Biochemist: Which surface of the target does the binder cover?

Structural biologist: A largely hydrophobic patch of strands, the neighbouring loops and the tail of MoaD2, a molybdenum cofactor biosynthesis protein from Nesterenkonia. All structures and outcomes here are predicted, not measured.

Biochemist: The target sequence is: MSAETTVPDAGSTTTGAVTVRFYAGAAEAAGAEERQLPLSEGQGLDEFLSRLPELIAAPSLERVCSRSSFLVNGVRTKRETGALSPGDQLDVLPPFAGG

The starting binder, an 89-residue minibinder, is: DPNEIKRIQMFVRDENGGDPSRPPVLFEAPASQIEDVAPKKAREWFRKNGITAKVKMTLDRQSDDDGDIYVLNVKRDDGKRYTFIFQVQ

Here is the predicted structure of the unmutated complex.
């Protein structure tokens, strides 16, 4: 008999999480420097980023993310074509302040 | 233009479950020298933070139409790891 059966009332059946790190102005907009956030397996980066401001109640993050660069597991990843998997690390790198 | 002075912001990520991200370090370097300067900036950061362990560094340049990002992976001889991210304007 397997002992790994878990309680099914965990709410959403998230297949895992992504760790999101926010830097400088992105951290100010997000109200946090790091968050672990739920992710469906194989979710597109653009889809995730579009939901992110509502997910963490940070509406100013929408504008910041539109100007930011992204790394997924240390690899520069374009918003339009990127994807996230459970366990990934996403870095949100805002542009230089001022300019 | 290899002589163009570039503005760089360096972010530091402590991979060992340590403190939150620090503010970026801002500096300038000629475009042709960034690969040489980046490890030196990381060593300066270690000195300023009292870290004297021997390190192995691997620098990866990630360029696209929007510019360059350099990712410097650092492993200390005691197994601790850091990632330095250099965003070039």

Each trial mutates the template, the best binder so far. The first combines Ile8Trp and Gln62Arg. Ile8 grazes target Phe96, while Gln62 packs against target Val75 and Arg76 and hydrogen-bonds to the backbone of Gly74 and Arg76. Is this a predicted improvement?

Structural biologist: No, a large step backward. Trp8 makes no steady contact, and Arg62 keeps only the Gly74 bond. Arginine may be unwelcome beside target Arg76, though either mutation could contribute.

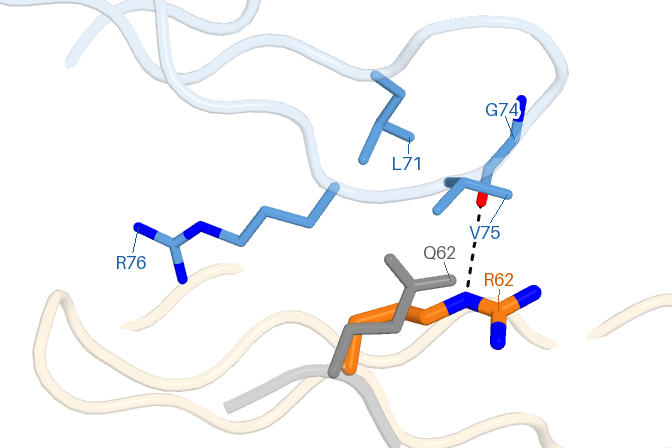
Gln62Arg near target Leu71, Gly74, Val75 and Arg76, with the old side chain gray, the new orange and the target blue. Throughout, dashed lines are the polar contacts of just the one model drawn; the text follows the consensus of the predictions, so the two can differ.

Biochemist: Phe11, on the first strand, packs against target Tyr23 and Leu93; Val71 brushes target Leu71 and Gly74. How would Phe11Tyr with Val71Ala change the interaction?

Structural biologist: It would weaken it greatly, by prediction. Tyr11 keeps both partners, while Ala71 loses touch. A hydroxyl in a hydrophobic patch or the smaller side chain might be responsible.

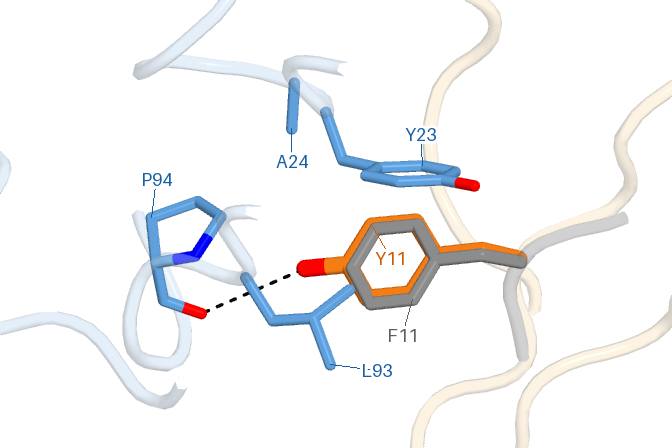
Phe11Tyr beside target Tyr23, Ala24, Leu93 and Pro94.

Biochemist: On the same strand, Gln9 hydrogen-bonds to the backbone of target Pro94 and rests on Phe96. Predict the consequence of Gln9Thr.

Structural biologist: Probably no change in engagement. Thr9 only skims Phe96, but binder Gln87 takes over the Pro94 bond and binder Arg13 bonds to target Tyr23, perhaps compensating.

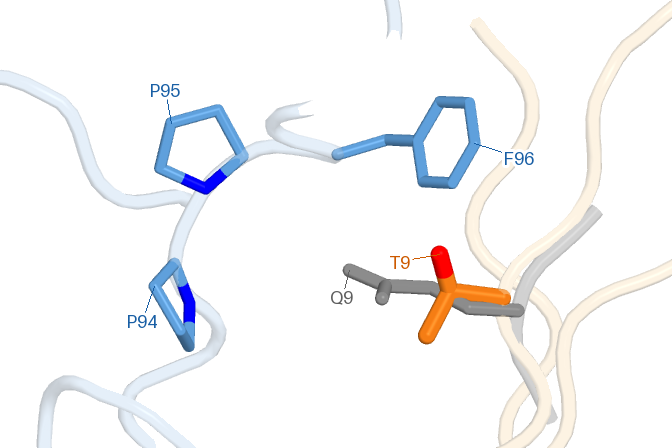
Gln9Thr beside target Pro94, Pro95 and Phe96.

Biochemist: In a binder loop, Gly17 has no steady contact and Ser21 lightly touches target Tyr23 and Glu33. Is Gly17Thr with Ser21Asn predicted to beat the template?

Structural biologist: Yes, and the pair becomes the new template. Thr17 makes no steady contact either, but Asn21 bonds to the backbone of target Ala24, packs against Glu33 and bonds to it through its own backbone. The loop may be better seated, though this trial cannot divide the credit.

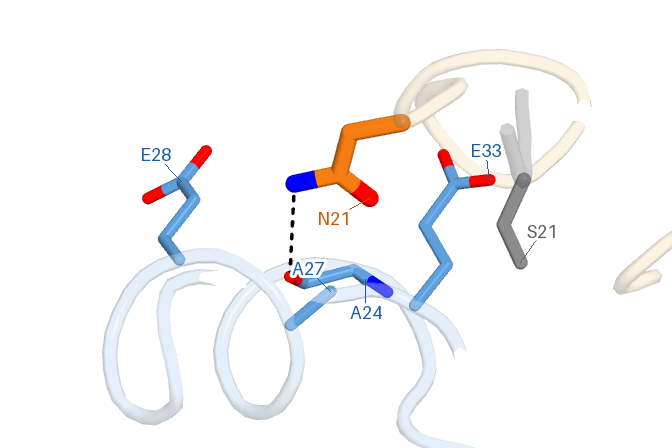
Ser21Asn near target Ala24, Ala27, Glu28 and Glu33, with the old binder overlaid on the new pose.

Biochemist: Arg13 lies against target Arg21, despite their like charges, and bonds to Tyr23. Asp66 forms a salt bridge with target Lys78. What would Arg13Tyr with Asp66Tyr do?

Structural biologist: It is predicted to weaken binding. Tyr13 bonds to target Arg21 and Glu34 and packs on Arg21 and Tyr23, while Tyr66 merely leans on Lys78. Losing the salt bridge may outweigh the relief of repulsion.

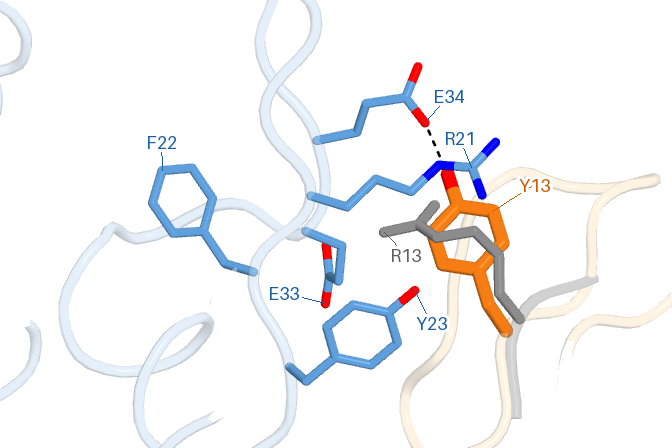
Arg13Tyr among target Arg21, Phe22, Tyr23, Glu33 and Glu34.

Biochemist: Gln62 still holds the backbone of target Gly74 and Arg76 and touches Val75. What do you expect from Gln62Arg alone?

Structural biologist: Probably weaker engagement. Arg62 contacts only Gly74. A neutral amide, able to both donate and accept hydrogen bonds, seems to suit this loop better than a long cation.

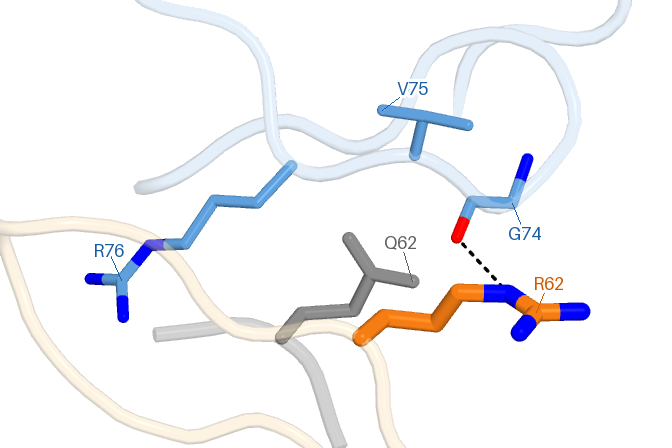
Gln62Arg beside target Gly74, Val75 and Arg76.

Biochemist: Its neighbour Ser63 has no steady target contact. Is Ser63Pro a predicted improvement?

Structural biologist: No, roughly equal. Pro63 also stays clear, and the salt bridge to target Lys78 passes from binder Asp65 to Asp64, plausibly an even trade.

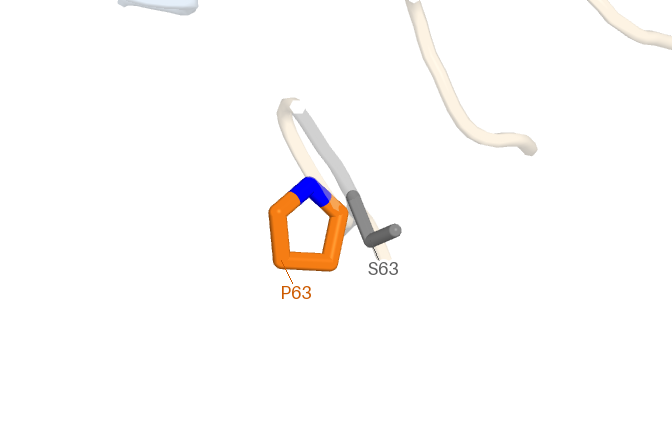
Ser63Pro, with no target residue close enough to draw.

Biochemist: Asn21 bonds to target Ala24 and Glu33. How would reverting it, Asn21Ser, change the interaction?

Structural biologist: It likely wouldn't, in the prediction, although Ser21 only grazes Glu33. The asparagine's bonds therefore look dispensable. Thr17 may have mattered in the earlier gain, but its contacts don't explain how.

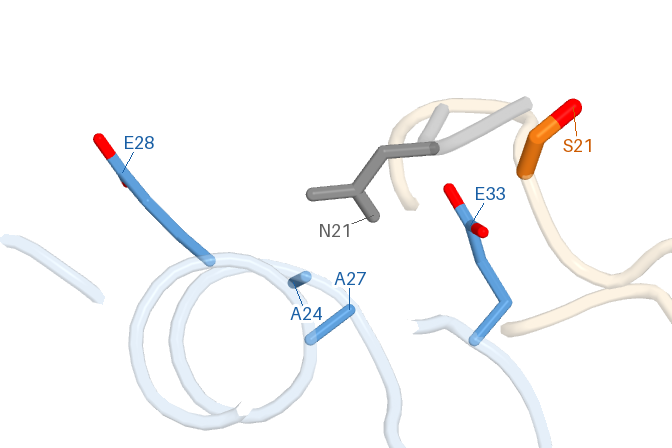
Asn21Ser near target Ala24, Ala27, Glu28 and Glu33.

Biochemist: Back to Gln9, on target Pro94 and Phe96. Predict the effect of Gln9Ala.

Structural biologist: Probably weaker engagement. Ala9 still touches Phe96, but the Pro94 bond goes, as does binder Phe11's packing there. Unlike with threonine, no replacement bond appears, which may explain the difference.

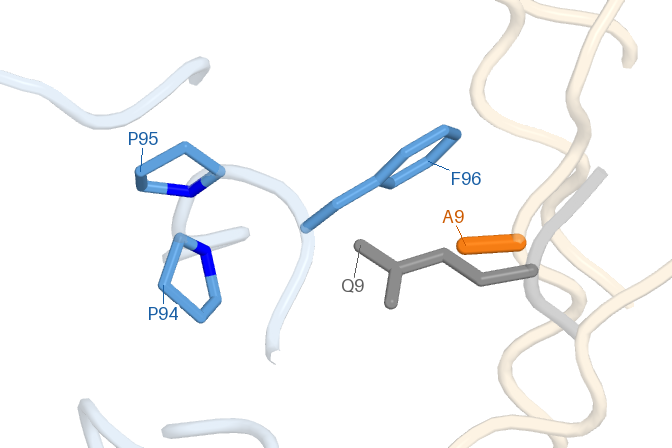
Gln9Ala beside target Pro94, Pro95 and Phe96.

Biochemist: Gln9His with Gln62Lys replaces both glutamines that bond to target backbone, at Pro94 and at Gly74 and Arg76. Is it predicted to improve on the template?

Structural biologist: No, it falls far behind. His9 keeps only the Phe96 packing, and Lys62 hardly reaches Gly74 and Arg76. Binder Gln87 picks up Pro94, but that apparently cannot offset losing both anchors.

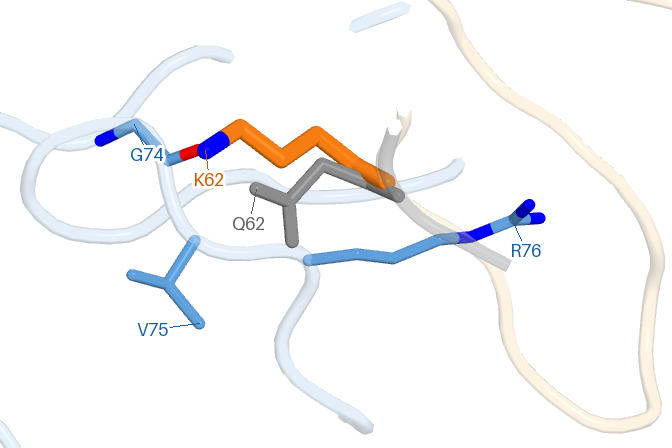
Gln62Lys beside target Gly74, Val75 and Arg76.

Biochemist: How would Gln9Leu with Asp68Tyr affect binding? Gln9 holds target Pro94 and Phe96, and Asp68 just brushes target Arg76.

Structural biologist: The prediction is much weaker binding. Leu9 packs on Phe96 but cannot make the Pro94 bond, and Tyr68 still only brushes Arg76. Removing an acid near that arginine could add to the cost.

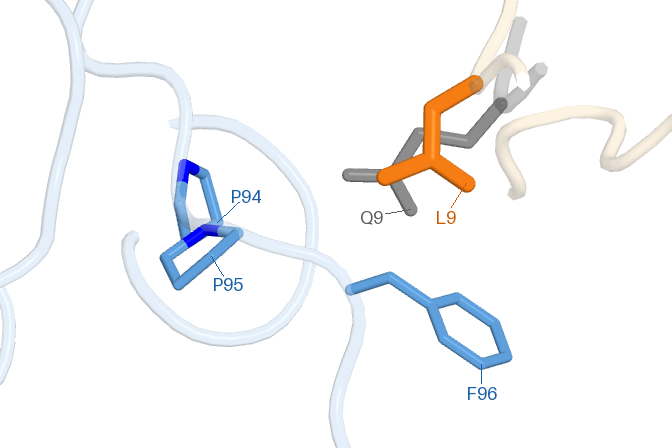
Gln9Leu beside target Pro94, Pro95 and Phe96.

Biochemist: Predict the consequence of Gln9Asp with Asn21Asp, at the contacts with target Pro94 and Phe96 and with Ala24 and Glu33.

Structural biologist: Probably weaker engagement. Asp21 keeps the asparagine's contacts but brings negative charge beside Glu33. Asp9 stays on Phe96 and cedes the Pro94 bond to binder Gln87. Either acid could be the cause.

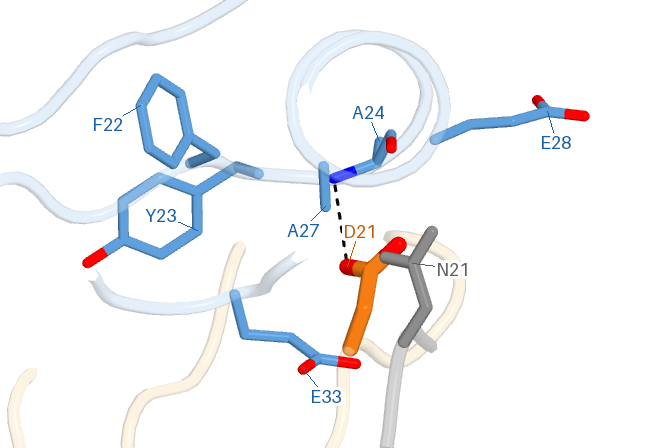
Asn21Asp among target Phe22, Tyr23, Ala24, Ala27, Glu28 and Glu33.

Biochemist: The binder's last residue, Gln89, packs against target Phe96. Is Gln89Leu a predicted improvement?

Structural biologist: No, a step backward. Leu89 also packs there, but binder Gln9 slips off Phe96 and binder Arg13 loses its bond to target Tyr23. Leucine may disturb the surrounding fit.

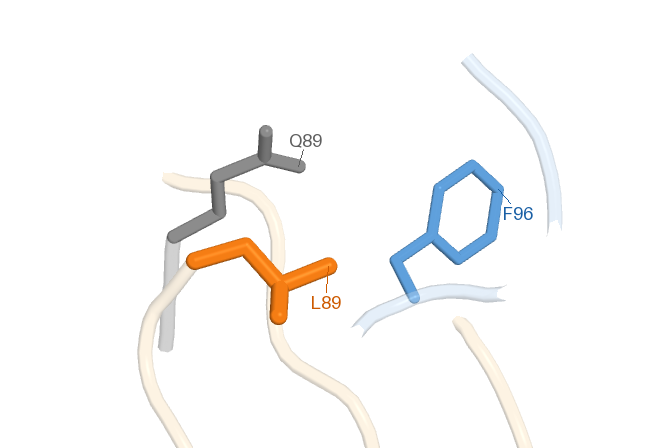
Gln89Leu beside target Phe96.

Biochemist: Ile85, on the last strand, packs against target Leu71 and Leu93. How would Ile85Thr change the interaction?

Structural biologist: It is expected to weaken it. Thr85 scarcely touches either leucine. Binder Gln62 and Gln87 gain hydrogen bonds, but these seem a poor substitute for hydrophobic packing.

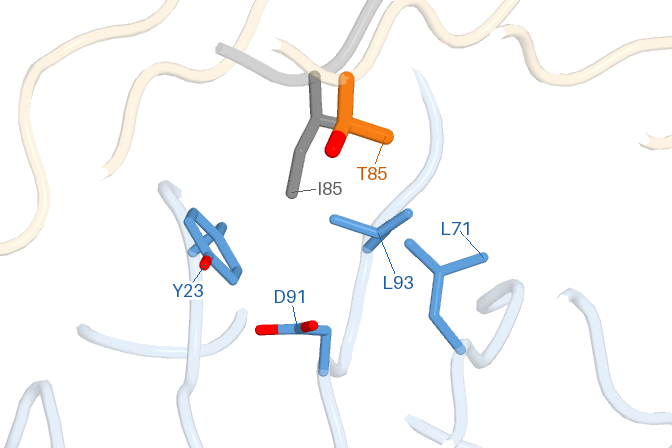
Ile85Thr among target Tyr23, Leu71, Asp91 and Leu93.

Biochemist: Loop residue Pro20 now only grazes target Glu33. What do you predict for Pro20Ser?

Structural biologist: Probably stronger engagement, so this becomes the template. Ser20 packs on target Tyr23 and bonds to Glu33 through both side chain and backbone. Binder Arg22 gains a salt bridge to Glu33 and packing on target Ala27. Serine offers a hydroxyl and a backbone NH, both absent in proline, which likely helps.

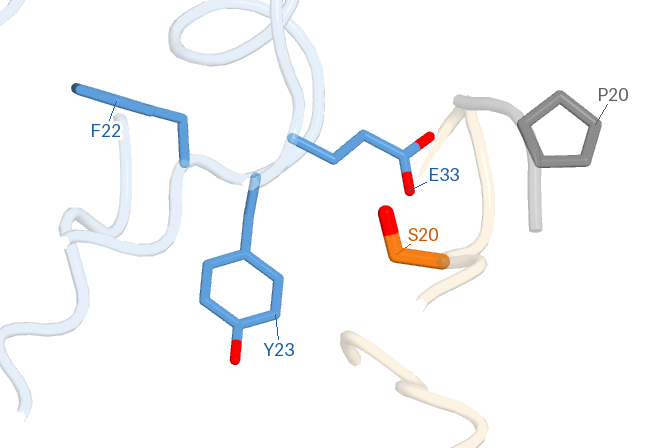
Pro20Ser near target Phe22, Tyr23 and Glu33, with the old binder overlaid on the new pose.

Biochemist: Ser20 holds target Tyr23 and Glu33, while Leu26 has no steady contact. Is Ser20Phe with Leu26Pro predicted to do better?

Structural biologist: No, worse. Phe20 packs against target Arg21, Tyr23 and Glu33 without the hydrogen bonds, and binder Gln9 loses its Pro94 bond. Pro26 stays off the target but could distort its strand, so the cause is uncertain.

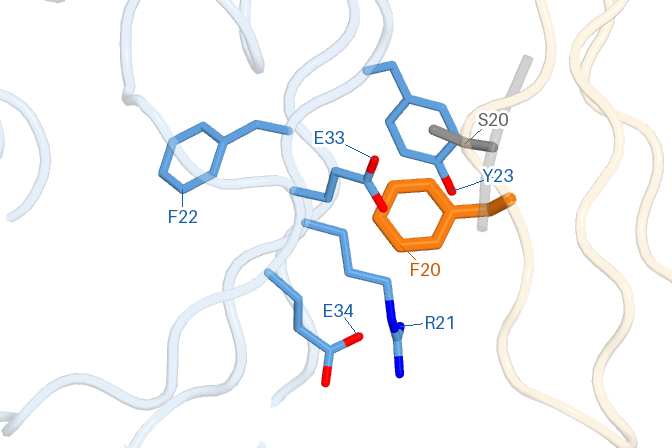
Ser20Phe among target Arg21, Phe22, Tyr23, Glu33 and Glu34.

Biochemist: Which design is best overall?

Structural biologist: The one carrying Gly17Thr, Pro20Ser and Ser21Asn, whose confidently predicted interface improves on the start: DPNEIKRIQMFVRDENTGDSNRPPVLFEAPASQIEDVAPKKAREWFRKNGITAKVKMTLDRQSDDDGDIYVLNVKRDDGKRYTFIFQVQ

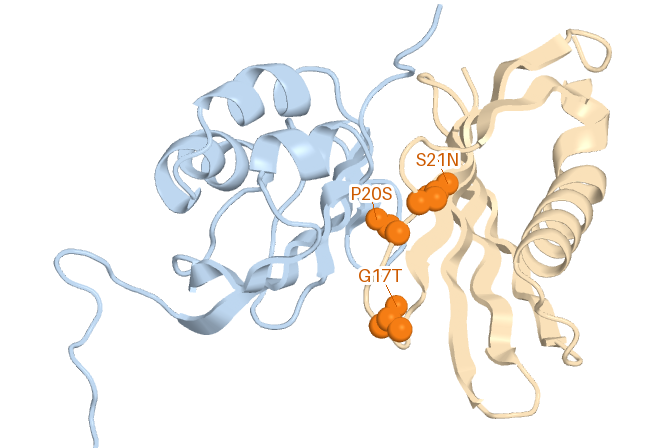
The final complex, target pale blue and binder pale orange, with side chains that differ from the start as orange spheres.

Biochemist: What does this target want from a binder?

Structural biologist: The predictions favor hydrophobic side chains, binder Phe11 and Ile85, over target Tyr23, Leu71 and Leu93. Around them, they favor glutamine at binder 62 for the backbone at target Arg76, at 89 for Phe96, and at 9 for Pro94, where threonine is tolerated. Target Glu33 suits a small hydrogen-bond donor at binder 20 with Arg22 nearby, and target Arg76 and Lys78 pair with binder Asp64 and Asp65.

The predictions argue against a positive charge at binder 62, alanine at 9, threonine at 85 and leucine at 89. Added aromatic residues also fared poorly, though they were only ever tried alongside another mutation.